User: The target is the uncharacterized 11.0 kDa protein in the thcB-thcC intergenic region of Rhodococcus erythropolis.

Target sequence: MYRVTIVYNHPADPAAFDEHYSSKHVPLVQQIPSVKRFAAGKCDSLDGNPPSAYALAQLYFESKAEAGQAFASPEGQNAAADVANFASGGVTMLFTDEETVLP

Starting nanobody, numbered sequentially: DVQLVESGGGLVQPGGSLRLSCAASGFTISDYLVGWFRQAPGKEREFIGAINSKLNITFYAVSEWGRFTISRDNSKNTLYLQMNSLRPEDTAVYYCAAATLPISILAEDYDYWGQGTLVTVSS

The two are predicted to dock like this:
């Protein structure tokens, strides 16, 4: 599977981030074509230190070509444009041809 | 009027570092999706990474993550690619590119291209 990881840095207003993400951003991401799995969550830490990132999201596609086409689509562009409305700390997107090692 | 000019390529030994520059004219890089691709002989152009400053989004191909860092200097209208721990497999022509789309990892979506700068990693 081809995985896109979205790493959200710590925002200036976490409560505003959470509200916009759940009520506005998630519905836009759900309209993106060819997404096989969409999952997200806030980061935690195992050692009690603040995590380096605020939240992660994962989008899965069957192929790199499908991911590229999905992000070029009007729906993908609309979701990307919305990031500026809530992700004040910035976003890093990572693209991985993911291999399943253990089911 | 739109130009992208790469510089900083050259010969480097394995394990070395290079910083590539892409000077833009005719447009403001902070208003566009701008990024780096490379093309090794006989291969297709490969996405390295890009920045959309308006959206505060940075993109990386994972195979280059940790070795390559994209940055920009808006006062100089210049995009940079810092390449560390270079390997012979990194030998390629490196291209700077810009697009009006908010995000893309596909070469065909980029509207403006530089002429490229050659990086050779060899003993």
């Amino acid at each position: 599977m081809y995985r896109v990881t979205i790493v959200y840095n710590h925002p200036a207003d976490p409560a505003a981030f959470d509200e916009h993400y759940s009520s506005k951003h998630v519905p836009l991401v759900q309209q993106i074509p060819s997404v096989k799995r969409f999952a997200a969550g806030k980061c935690d830490s195992l050692d009690g230190n603040p995590p380096s990132a605020y939240a992660l999201a994962q989008l899965y596609f069957e192929s790199k070509a499908e991911a590229g086409q999905a992000f070029a689509s009007p729906e993908g562009q609309n979701a990307a444009a919305d990031v500026a409305n809530f992700a004040s700390g910035g976003v890093t997107m990572l693209f991985t041809d993911e291999e399943t090692v253990l089911p | 009027d739109v130009q992208l000019v790469e510089s900083g390529g050259g010969l480097v030994q394995p394990g070395g570092s290079l910083r590539l520059s892409c000077a833009a004219s005719g447009f403001t890089i902070s208003d566009y999706l701008v990024g780096w691709f490379r093309q090794a002989p006989g291969k297709e152009r490969e996405f390295i990474g890009a920045i959309n400053s308006k959206l505060n989004i940075t993109f990386y191909a994972v195979s280059e993550w940790g070795r390559f860092t994209i940055s920009r200097d808006n006062s100089k209208n210049t995009l940079y690619l810092q390449m560390n721990s270079l390997r012979p497999e990194d030998t390629a022509v490196y291209y700077c590119a810009a697009a009006t789309l908010p995000i893309s990892i596909l070469a065909e979506d980029y509207d403006y291209w530089g002429q490229g700068t050659l990086v050779t990693v060899s003993s």

Advisor: Every structure and effect described here comes from computational prediction, not measurement.

User: What does p.Ile103Thr in the binder's CDR3 do?

Advisor: It gives a better predicted binder, which becomes the template. Ile103 lies against target Phe71 and Ala80, with a backbone hydrogen bond to Gln77. Threonine gives up that packing but hydrogen-bonds to both Gln77 and the Phe71 backbone, which may more than compensate.

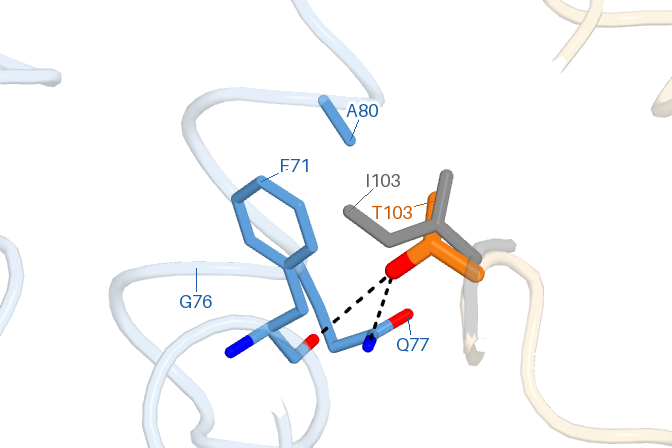
The p.Ile103Thr replacement, old side chain gray and new orange, with target Phe71, Gly76, Gln77 and Ala80 in blue. Each close-up shows one of several predicted models, with close polar atoms joined by dashes; only those that persist from model to model count as bonds in the text.

User: And p.Thr58Leu in CDR2?

Advisor: Predicted binding is about the same, so the template stays. Either residue pairs with the target strand at Val91 and Met93 through backbone hydrogen bonds. Leucine also touches target Thr92, to no evident benefit.

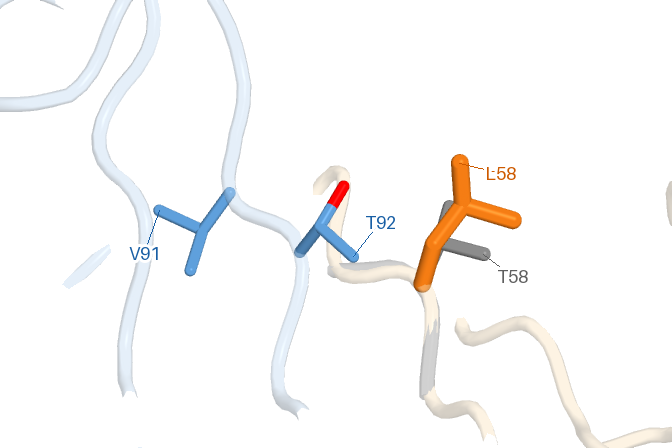
The p.Thr58Leu replacement beside target Val91 and Thr92.

User: What about p.Leu55Val, also in CDR2?

Advisor: This variant is a poorer predicted binder. Both side chains meet the target helix at Ala80 and Ala81, but contacts shift elsewhere, with binder Asn56 leaving target Gly90. Valine is shorter and branches nearer the backbone, which may disturb the loop.

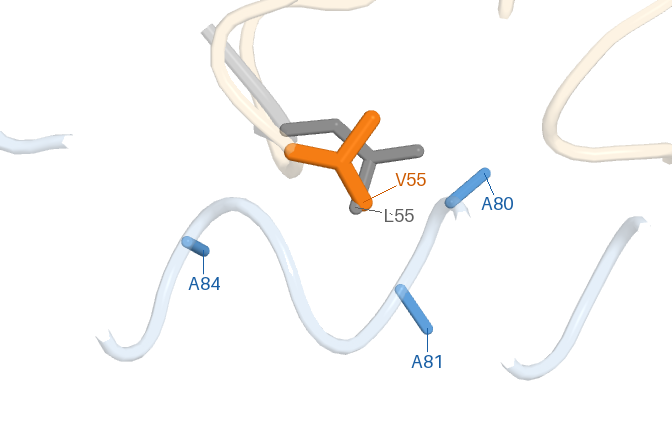
The p.Leu55Val replacement with target Ala80, Ala81 and Ala84.

User: How do p.Thr58Leu, p.Pro102Val and p.Thr103Ile fare together?

Advisor: They make a better predicted binder, and all three enter the template. Leu58 keeps the strand pairing. Where Pro102 rests against target Gln77, Val102 forms a backbone hydrogen bond to it and reaches Ala80. Ile103 trades threonine's bond to target Phe71 for hydrophobic contact with Phe71, Ala80 and Met93. Valine has the backbone NH that proline lacks, a plausible advantage, but no single replacement can take the credit.

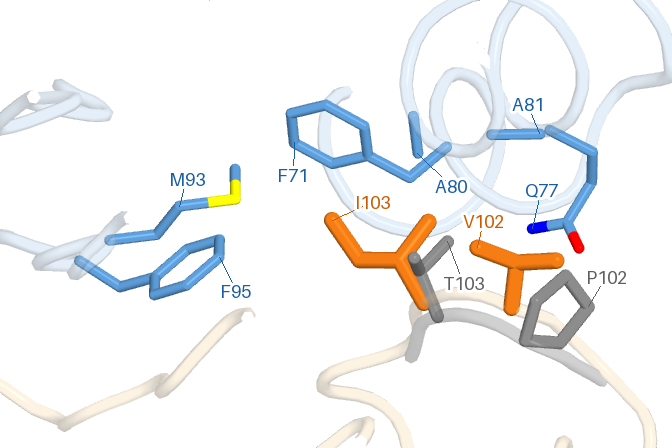
The p.Thr103Ile and p.Pro102Val replacements among target Phe71, Gln77, Ala80 and Met93.

User: What follows from p.Leu58Phe?

Advisor: A slightly better predicted binder results, and it is the new template. The backbone bonds to target Val91 and Met93 persist, and the ring adds no contact. Binder Leu55 gains target Ala84 while binder Val62 and Trp65 lose some packing, so the cause is unclear.

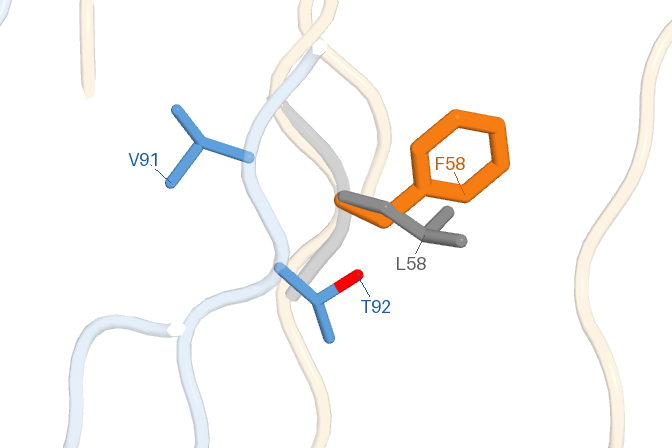
The p.Leu58Phe replacement beside target Val91 and Thr92.

User: And p.Leu55Ile?

Advisor: It is a slightly poorer predicted binder. Isoleucine touches target Ala81 and Ala84 just as leucine does, so the small cost may lie in its branching at the beta carbon.

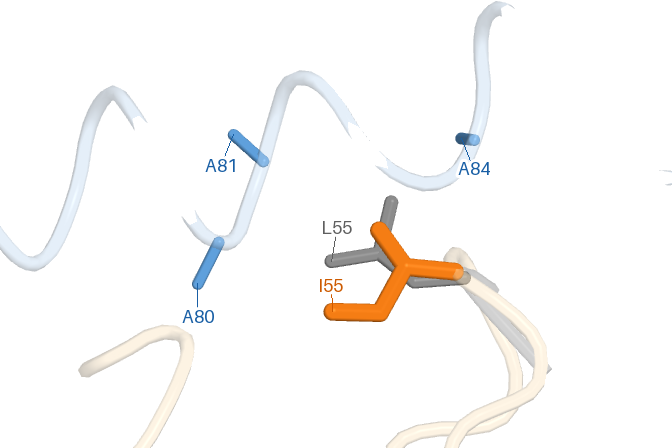
The p.Leu55Ile replacement with target Ala80, Ala81 and Ala84.

User: What does p.Leu55Val do on this template?

Advisor: It again yields a poorer predicted binder, so Leu55 stays. Contact with target Ala81 and Ala84 survives, but binder Ile57, Phe59 and Val62 lose their packing against target Val91, Met93 and Leu94, respectively. A short, beta-branched residue here may unsettle the neighbouring strand.

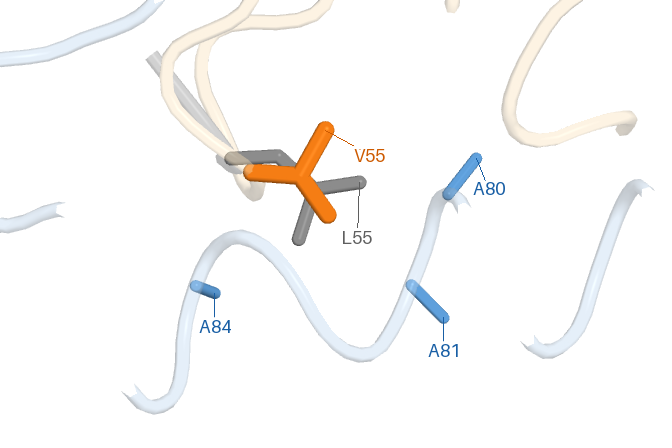
The p.Leu55Val replacement near target Ala80, Ala81 and Ala84.

User: What about p.Ile105Gln in CDR3?

Advisor: The variant is a poorer predicted binder. Ile105 nestles among target Tyr2, Lys64, Gly68 and Phe95. Glutamine retains only the Phe95 packing, and its new hydrogen bond to the Lys64 backbone apparently cannot repay the lost nonpolar contact.

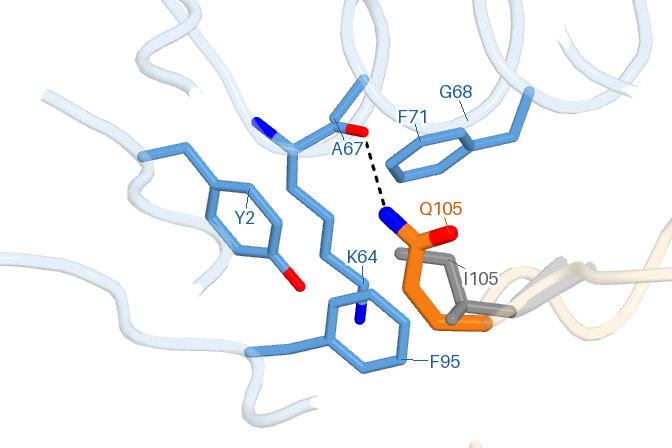
The p.Ile105Gln replacement among target Tyr2, Lys64, Gly68 and Phe95.

User: And p.Phe58Trp with p.Ile105Trp and p.Leu106Tyr?

Advisor: That combination is a far poorer predicted binder. Trp58 preserves the strand pairing. Trp105 exchanges target Tyr2 and Lys64 for Ala67 and Phe71, while Tyr106 stays on target Gly68 and adds a hydrogen bond to the Ala65 backbone. The larger rings may fit badly, though their effects cannot be separated.

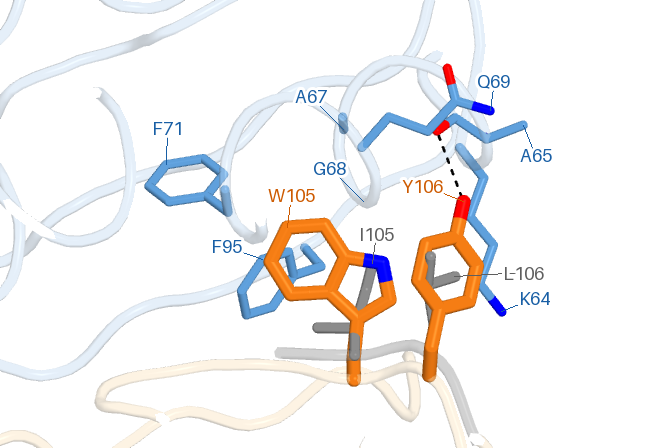
The p.Ile105Trp and p.Leu106Tyr replacements with target Lys64, Ala65, Ala67, Gly68, Phe71 and Phe95.

User: How does p.Leu55Phe fare?

Advisor: Predicted binding is essentially unchanged, and the template keeps leucine. Phenylalanine holds on to target Ala81 but not Ala84. Like leucine, it is unbranched at the beta carbon, which supports the idea that shape near the backbone matters here.

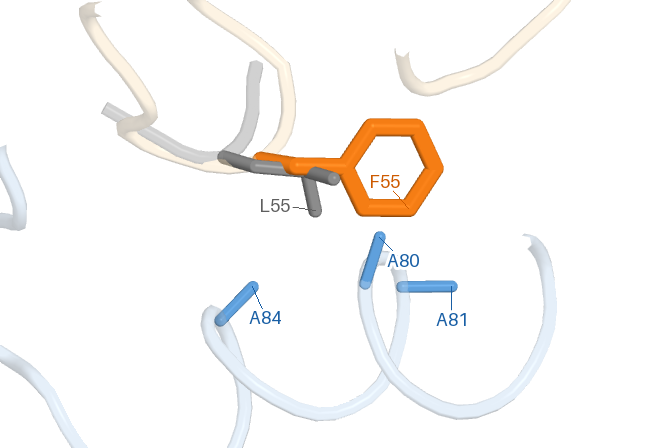
The p.Leu55Phe replacement with target Ala80, Ala81 and Ala84.

User: What about p.Ile57Phe, p.Phe58Thr and p.Leu101Gly?

Advisor: Together they produce a far poorer predicted binder. Phe57 still meets target Val83 and Val91 but swaps Met93 for Ala80, and Thr58 keeps the backbone bonds. Gly101, lacking a side chain, only grazes target Gln77, where leucine makes firm contact. Binder Leu55 also leaves target Ala81 and Ala84. Any of the replacements could contribute.

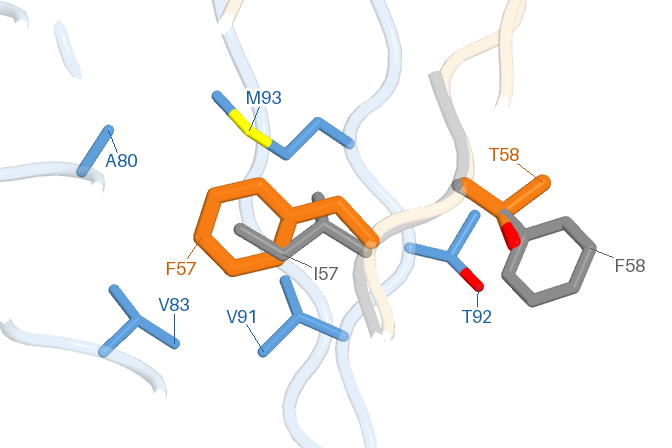
The p.Ile57Phe and p.Phe58Thr replacements among target Ala80, Val83, Val91, Thr92 and Met93.

User: And p.Asp109Ile in CDR3?

Advisor: A poorer predicted binder comes of it. Either residue scarcely reaches target Ala72, so the contacts do not explain the loss.

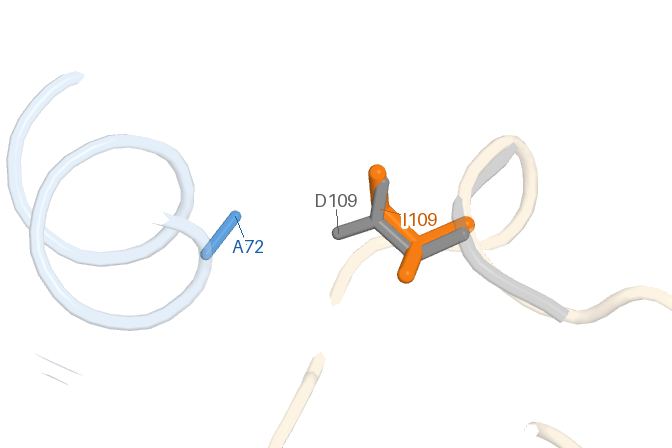
The p.Asp109Ile replacement near target Ala72.

User: What does p.Ile103Trp do?

Advisor: It makes a far poorer predicted binder. Tryptophan lies against target Phe71 and Phe95 and hydrogen-bonds to the Phe71 backbone, but loses isoleucine's contacts with Ala80 and Met93 and the bond to Gln77. It is probably too large for this space between the target's helices and strand.

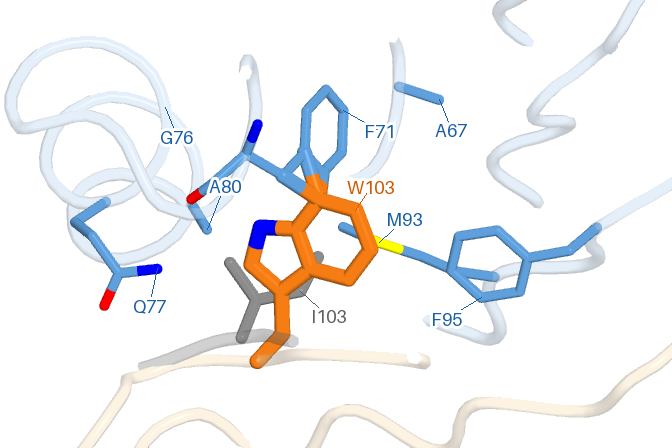
The p.Ile103Trp replacement among target Phe71, Gln77, Ala80, Met93 and Phe95.

User: And p.Ile105Tyr?

Advisor: This too is a far poorer predicted binder. Tyrosine hydrogen-bonds to the target backbone at Lys64 and Gly68 and reaches Ala67, but loses Tyr2. Binder Phe59 and Tyr60 also lose packing along the target strand, suggesting that the ring fits only at their expense.

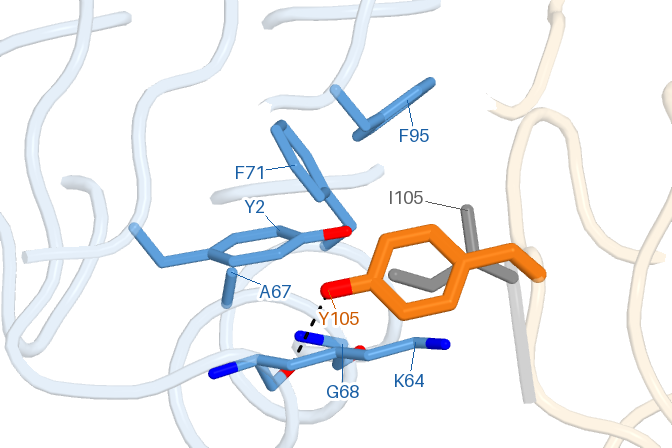
The p.Ile105Tyr replacement among target Tyr2, Lys64, Ala67, Gly68 and Phe95.

User: How about p.Thr100Arg, p.Val102Pro and p.Ile103Phe?

Advisor: The variant is a far poorer predicted binder, and the template stands. Neither residue at binder position 100 makes lasting contact with the target. Pro102 rests on target Gln77 but loses valine's backbone bond to it and the Ala80 contact. Phe103 keeps isoleucine's partners, while binder Tyr60 loses target Thr92 and Leu94. The missing bond or the added bulk could be responsible.

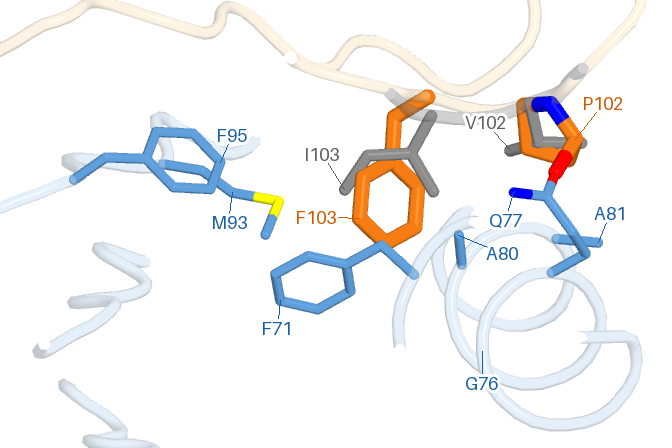
The p.Ile103Phe and p.Val102Pro replacements among target Phe71, Gln77, Ala80 and Met93.

User: Which design is best overall?

Advisor: It is the template carrying p.Thr58Phe and p.Pro102Val relative to the start. It is a far better predicted binder than the starting nanobody, with a confidently modelled interface.

Final sequence: DVQLVESGGGLVQPGGSLRLSCAASGFTISDYLVGWFRQAPGKEREFIGAINSKLNIFFYAVSEWGRFTISRDNSKNTLYLQMNSLRPEDTAVYYCAAATLVISILAEDYDYWGQGTLVTVSS

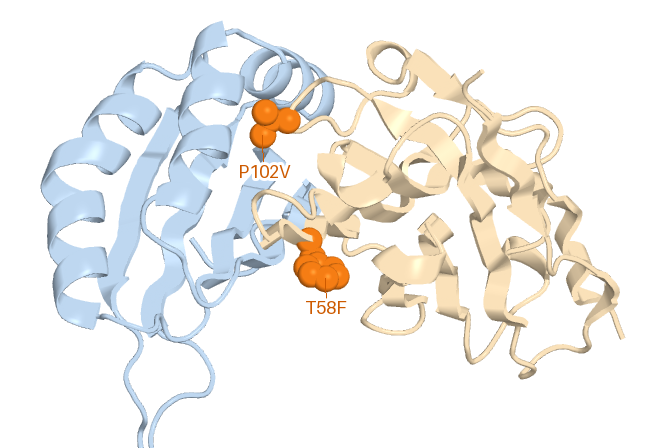
The whole final complex, target pale blue and binder pale orange, with side chains that differ from the start as orange spheres.

User: What does this target want from a binder?

Advisor: The predictions favor backbone pairing of binder Asn56, Phe58, Tyr60 and Val62 with the target strand at Val91, Met93 and Phe95, supported by hydrophobic packing from binder Ile57 and Phe59. Position 58 tolerates different side chains, with a slight edge for phenylalanine. Position 55 does better with leucine or phenylalanine than with beta-branched residues.

In CDR3, they favor aliphatic residues against the target helices: Leu101, Val102, Ile103, Ile105 and Leu106. Threonine beats isoleucine at 103 beside Pro102, but is untested beside Val102. They disfavor tryptophan at 103, glutamine or tyrosine at 105, and isoleucine in place of Asp109. At 105 especially, a compact hydrophobic fit appears to be worth more than extra hydrogen bonds.